The target was the bacterial ribonuclease VapC: MLVVDTNIVAYLLIEGDRTRDAQALYALDPEWRSEAFLLIEFSNILATYERSGDLARSQAEALLATAESRLRGLIALPHRVALEHARRFGVSAYDARFLAVAEKLRSPLVTEDARLRAAAPSLTRSLAEALMAP

The starting antibody Fv (each chain numbered sequentially, with H: and L: distinguishing its residues from the target's) was: VH: QITLKESGPTLVKPTQTLTLTCSFSGFSLDSIGVFIGWIRQPPGKALEWLALINDIDFKSHTTSLKTRLTISKDTSKNQVVLTMTNMDPVDTATYYCARLVYDKKTGLIVALIWGQGTTVTVSS VL: ELVLTQPPSVSAAPGQKVTISCSGSSSIFRRVGVSWYQQLPGTAPKLLIYDNNKRSSGIPDRFSGSKSGTSATLGITGLQTGDEADYYCGTFDYRALAWVFGGGTELTVL

A model of the two together, with the target as the first chain:
């Protein structure tokens, strides 16, 4: 079981330079969990790509449906918990939701956000680190 | 019980396109972490991996045949399709579909479950 | 990238023990689950061993597997004439996102 942030899911589902590494991570462990905020953020990423013309409407709808079906067991943390973690680690309350899920599930958050890893090194790991650890 | 079955023509002419279908029972292609692949074996030769597709429509192909291979899935029919263009007599082989199997404890891919195979002859 | 190397052939008399090696070309091999397949003449490959040392359902305990370092081994004791087959090792290459087979080993029972 792996805990991931929104960008890791975007790498997996939206073809780009990081897609092969995200697919390797999915092949290592396809049980991905996160905070319910992930889908709010992912839906905004898709809306942005649709407005820019990088995705057709039908493509954006299909990618959202895929994310919803694969991210079973999303955790909706109380807003109080997000605020407490944001204060503790000096990060946004949005990012703090991912850290709080990682702590709750006792599994480091896989994230390519270097600032988030610097803020919470014991609760985070990079995509490269996750691929190296069995 | 998981089973896989290949179907398609047993004879094709040189330059024709081969289309093979893998049908499944005991699991859904829409299940999380399902990886399906194709393998071939020319008569008297070793097994050769061809291509894979997973539940989120990621695809990979063996480099030497990348321009000739297309892999796709139809989740509603629970089928995977392999297409190979410009067939040549050297492509005569038994073709198998297979599913990758995870170990529950480690999460690693640890085995293949095979179909019965279908023999395809490429001849004038 | 990962290449699996097997001896082309091995032979032994009925009742004896034989081992078949599978060597990985890369340190990645240490981290992967190796499986072994028996292919009798004219048939599809059959899973014998998965995850290095676990027997598939219905496989007798005279078939065994092990893995150490960059090498895996299939062992067959109490050799029978019905064991004459080709044997393949295989694993998933996570960098290539592809399955890799060894070249196969032809077992002859003399």
């Amino acid at each position: 079981m792996l805990v991931v942030d929104t960008n890791i899911v975007a790498y997996l589902l939206i073809e780009g330079d990081r897609t092969r590494d995200a697919q390797a991570l999915y092949a290592l462990d396809p049980e991905w969990r996160s905070e319910a905020f992930l889908l709010i953020e992912f839906s905004n990423i898709l809306a942005t790509y649709e407005r820019s013309g990088d995705l057709a409407r039908s493509q954006a709808e299909a990618l959202l449906a895929t994310a919803e079906s694969r991210l079973r067991g999303l955790i909706a943390l109380p807003h109080r918990v997000a605020l407490e973690h944001a204060r503790r680690f000096g990060v946004s309350a949005y990012d703090a939701r991912f850290l709080a899920v990682a702590e709750k599930l006792r599994s480091p958050l896989v994230t390519e956000d270097a600032r988030l890893r610097a803020a919470a090194p014991s609760l985070t790991r990079s995509l490269a680190e996750a691929l190296m650890a069995p | 019980q998981i089973t896989l079955k290949e179907s398609g023509p047993t004879l094709v002419k040189p330059t024709q396109t081969l289309t093979l279908t893998c049908s499944f029972s005991g699991f859904s292609l829409d299940s999380i972490g399902v990886f399906i692949g194709w393998i071939r074996q020319p008569p008297g030769k070793a097994l050769e991996w061809l291509a894979l597709i997973n539940d989120i429509d990621f695809k990979s192909h063996t480099t030497s045949l990348k321009t000739r291979l297309t892999i796709s899935k139809d989740t509603s029919k629970n089928q995977v399709v392999l297409t190979m263009t410009n067939m040549d007599p050297v492509d005569t082989a038994t073709y198998y579909c297979a599913r990758l199997v995870y170990d529950k404890k480690t999460g690693l891919i640890v085995a293949l479950i095979w179909g019965q195979g279908t023999t395809v002859t490429v001849s004038s | 990238e990962l290449v699996l190397t097997q001896p082309p052939s091995v032979s032994a008399a009925p009742g004896q023990k034989v081992t078949i090696s599978c060597s990985g070309s890369s340190s990645i091999f240490r981290r992967v689950g190796v499986s072994w397949y028996q292919q009798l003449p004219g048939t599809a490959p059959k899973l014998l061993i998965y995850d290095n040392n676990k027997r598939s359902s219905g496989i007798p305990d005279r078939f065994s597997g092990s893995k150490s370092g960059t090498s895996a081994t299939l062992g067959i004791t109490g050799l029978q004439t019905g064991d004459e087959a080709d044997y393949y090792c295989g694993t998933f290459d996570y960098r290539a996102l592809a399955w890799v087979f060894g070249g196969g080993t032809e077992l002859t029972v003399l």

All structures and effects described here were computed, and none was measured experimentally.

Round 1 tested H:I56Y, where the isoleucine lay against target residues L12, L13, Y26, T66 and R70. The variant was predicted to bind far less strongly than the starting design, which remained the incumbent. No reliable binding pose emerged, suggesting that this largely hydrophobic site could not accommodate the larger ring.

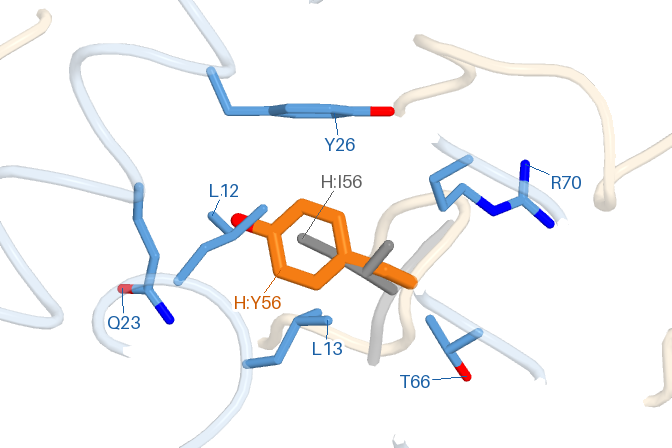
H:I56Y among L12, L13, Y26, T66 and R70, with the old side chain gray, the new one orange and target residues blue. In every panel, a dashed line is a polar contact in that particular model; the discussion ignores those that don't recur across predictions.

Round 2 introduced H:F58R at a phenylalanine that rested on Q23. In the predictions, this form performed far worse than the incumbent. It could not be placed with confidence. Arginine may have lacked the flat, neutral surface needed to cover the glutamine.

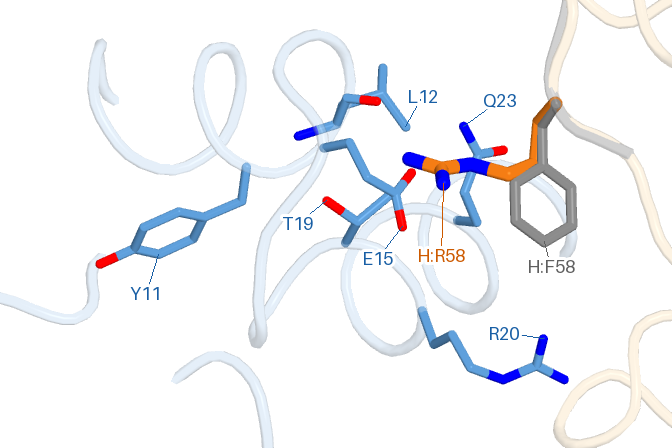
H:F58R, superimposed on the incumbent's pose, near E15, T19, R20 and Q23.

In round 3, H:D55S replaced an aspartate that lay against Y26, hydrogen-bonded to it and formed a salt bridge with R70. The substitution was predicted to make the Fv a far looser binder. Its pose was uncertain, plausibly because a short, neutral serine could not sustain the salt bridge.

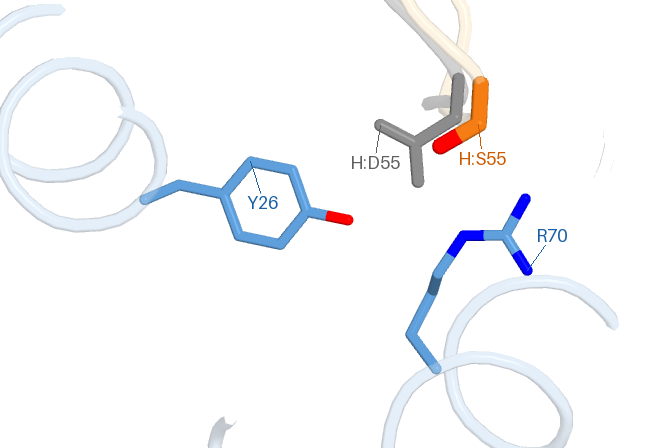
H:D55S, overlaid on the incumbent's pose, with Y26 and R70.

Round 4 tested L:Y94E, where the tyrosine covered A27 and L28. Predicted binding was weaker than the incumbent's. Glutamate kept only the L28 contact. Elsewhere, H:Y102 exchanged its A27 interactions for a hydrogen bond to D29, and H:F58 reached T19. A carboxylate probably suited the nonpolar patch less well than an aromatic ring.

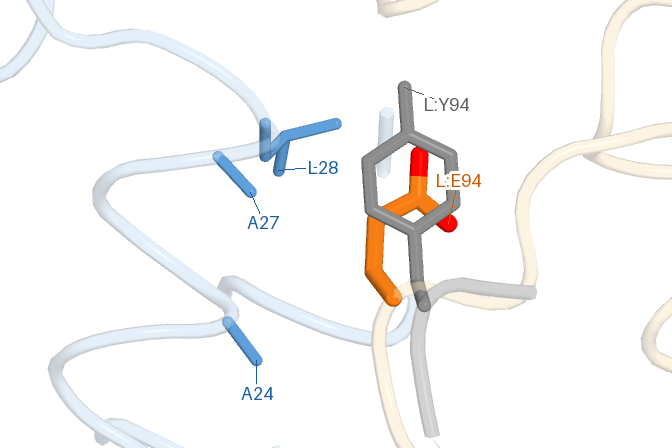
L:Y94E beside A24, A27 and L28.

Round 5 introduced H:G33D at a glycine whose backbone hydrogen-bonded to Y26. The modelled form performed far worse than the incumbent. No dependable complex was obtained, perhaps because a charged side chain was hard to bury where the backbone approached the target so closely.

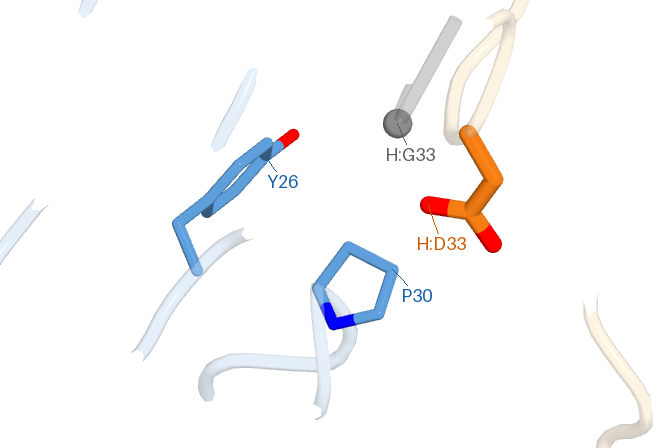
H:G33D beside Y26 and P30.

In round 6, H:Y102K replaced a tyrosine that contacted A27 and P30 and hydrogen-bonded to the A27 backbone. The substitution was predicted to give a tighter binder and was carried forward. Lysine kept the hydrogen bond without the ring's packing, while H:F58 gained contact with T19 and H:F35 lost contact with Y26. The positive charge may have suited the exposed carbonyls at the end of the helix bearing A27.

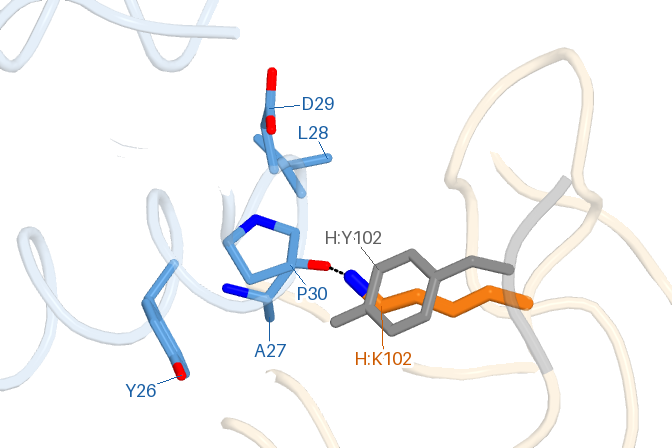
H:Y102K alongside the target segment from Y26 to P30.

Round 7 tested L:L97W, where the leucine nestled against R20, Q23 and A24. The variant was expected to bind far less strongly than the new incumbent. It had no well-defined pose, suggesting that tryptophan was too bulky for this face of the helix.

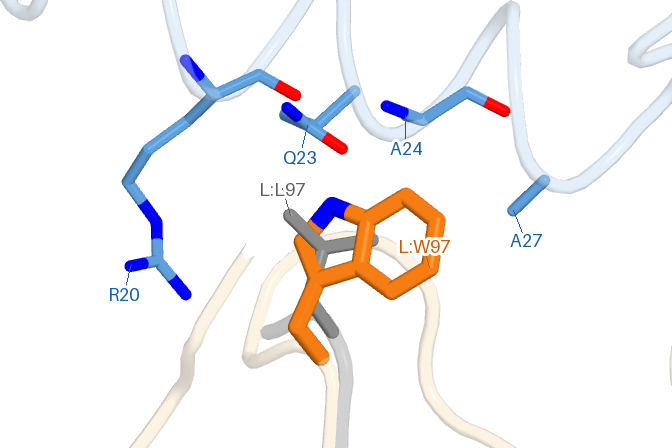
L:L97W, superimposed on the incumbent's pose, with R20, Q23, A24 and A27.

Round 8 introduced H:L108G at a leucine that only grazed L28. This form was computed to perform better than the incumbent, and the substitution was retained alongside H:Y102K. Glycine likewise made only marginal contact with L28, while H:D55 now also pressed against R70. The local contacts did not explain the gain, although removing the side chain might have let the loop settle differently.

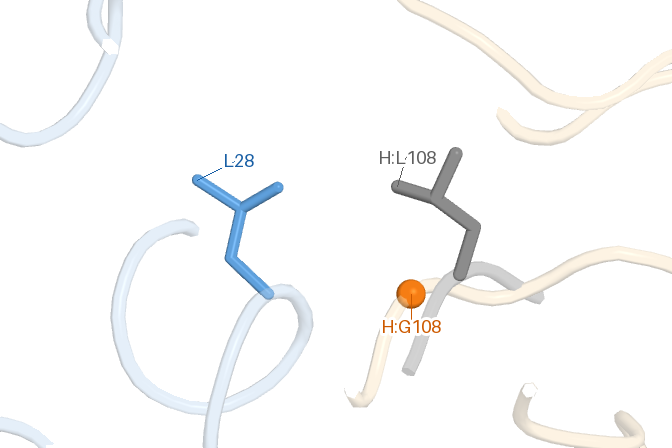
H:L108G near target residue L28.

In round 9, H:N54Y replaced an asparagine that hydrogen-bonded to Q23. The prediction was a far looser binder than the doubly substituted incumbent. Tyrosine bonded to the Q23 backbone and lay across Q23, Y26 and A27, and both H:I109 and L:F92 gained contact with A27. However, H:D30 lost its salt bridge and backbone hydrogen bond to R70, and H:G33 lost its bond to Y26. The ring had probably made room by displacing the neighboring loop, at a cost that the added packing could not repay.

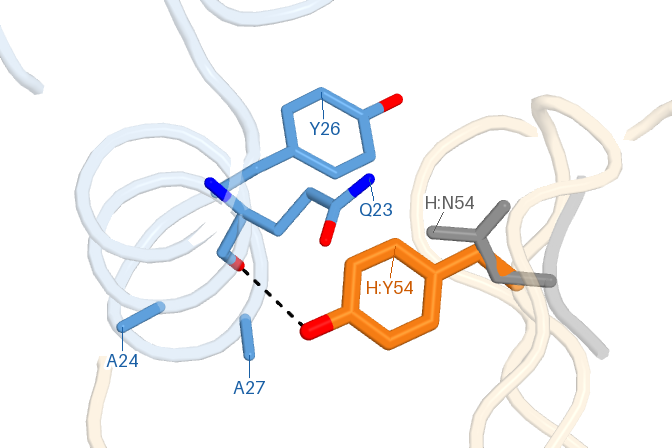
H:N54Y with Q23, A24, Y26 and A27.

Round 10 tested L:L97A, returning to the leucine that contacted R20, Q23 and A24. Computed binding was far weaker than the incumbent's. Alanine made no persistent contact, and the backbone hydrogen bond from L:A96 to R20 disappeared. New hydrogen bonds, from the H:D55 backbone to R70 and from L:Y94 to the L131 backbone, did not compensate. Together with the tryptophan result, this implied a need for intermediate size.

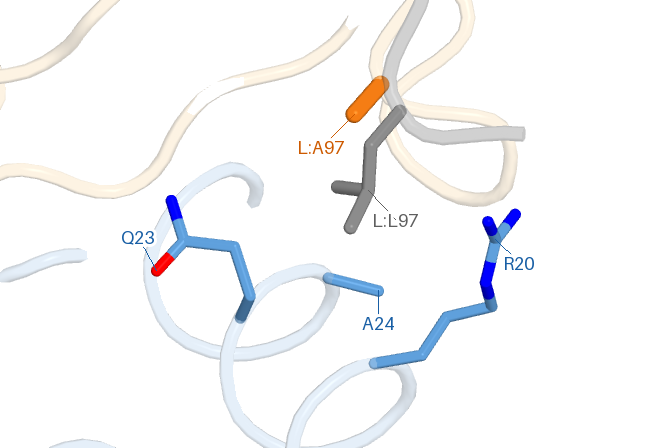
L:L97A facing R20, Q23 and A24.

Round 11 introduced L:Y94N at the tyrosine covering A27 and L28. This form was predicted to perform far worse than the incumbent. Asparagine merely brushed A24 and L28, and the salt bridge between H:D30 and R70 was lost. As with glutamate, a smaller polar residue seemed unable to replace the ring's packing surface.

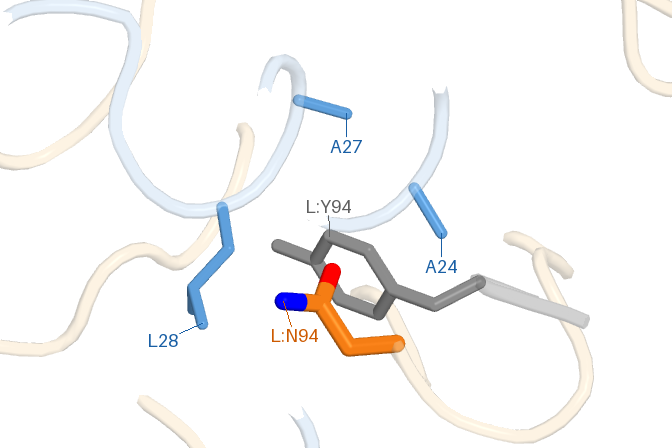
L:Y94N beside A24, A27 and L28.

In round 12, H:D55I replaced the aspartate that rested on Y26 and R70, hydrogen-bonding to the first and pairing with the charge of the second. The substitution was expected to make the Fv a far looser binder. No trustworthy pose resulted, probably because isoleucine could supply neither polar interaction.

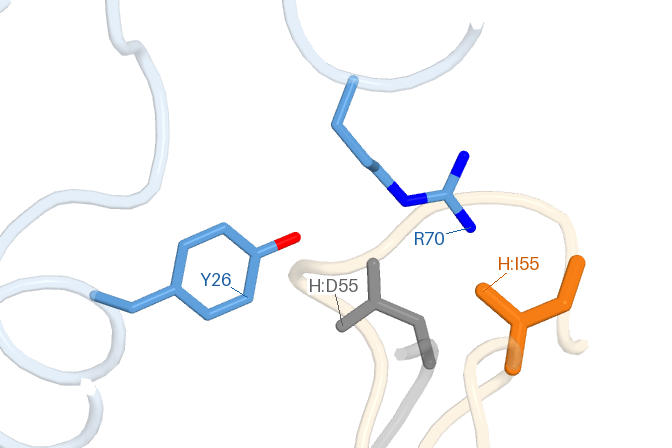
H:D55I, overlaid on the incumbent's pose, with Y26 and R70.

Round 13 tested H:D55Y at the same partner of Y26 and R70. The variant was predicted to bind far less strongly than the incumbent, and its placement was unresolved. Small polar, aliphatic and aromatic replacements had all fared badly, pointing to the missing carboxylate as the common cause.

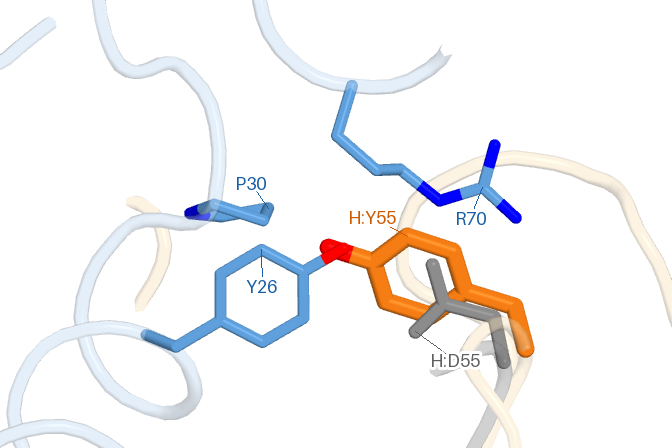
H:D55Y, superimposed on the incumbent's pose, with Y26, P30 and R70.

Round 14 introduced H:G33A at the glycine bonded through its backbone to Y26. The modelled form performed about on a par with the incumbent and was not retained. Alanine preserved that bond and added contacts with Y26 and P30, while H:D55 lost its packing against R70. The site apparently had room for a methyl group, though it had not tolerated aspartate.

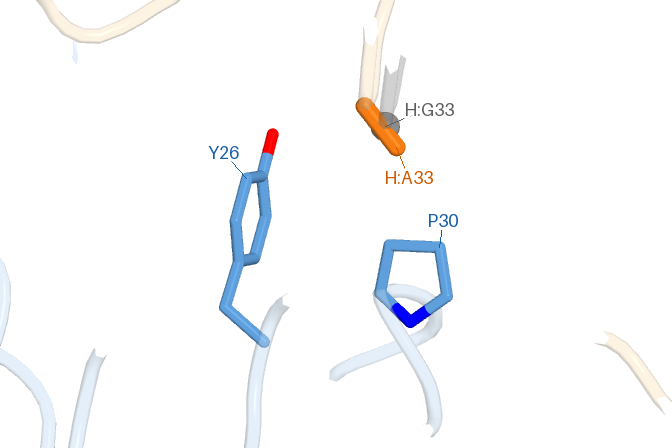
H:G33A beside Y26 and P30.

The best design was H:Y102K+H:L108G, which had a confidently modelled interface and was predicted to bind far better than the starting Fv: VH: QITLKESGPTLVKPTQTLTLTCSFSGFSLDSIGVFIGWIRQPPGKALEWLALINDIDFKSHTTSLKTRLTISKDTSKNQVVLTMTNMDPVDTATYYCARLVKDKKTGGIVALIWGQGTTVTVSS VL: ELVLTQPPSVSAAPGQKVTISCSGSSSIFRRVGVSWYQQLPGTAPKLLIYDNNKRSSGIPDRFSGSKSGTSATLGITGLQTGDEADYYCGTFDYRALAWVFGGGTELTVL

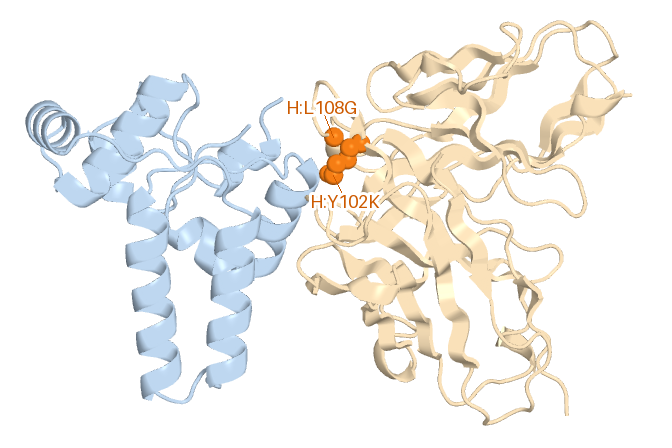
The final complex, with VapC pale blue, the Fv pale orange and the side chains that differ from the start as orange spheres.

Overall, the predictions favored a binder that engaged R70 and the helix face running from R20 to L28. Around Y26 and R70, they favored a carboxylate at H:55, a branched aliphatic residue at H:56 and glycine or alanine at H:33, with the H:D30 salt bridge intact. Along the helix, they preferred a compact hydrogen-bonding residue at H:54, aromatic rings at H:58 and L:94, and a leucine-sized hydrophobe at L:97. The gains came from the third heavy-chain binding loop, with lysine at H:102 bonding to the A27 backbone and glycine at the peripheral H:108. The predictions disfavored added bulk at H:54, H:56 or L:97, truncation at L:97, charge at H:33, polar replacements for the rings at H:58 and L:94, and loss of the acid at H:55.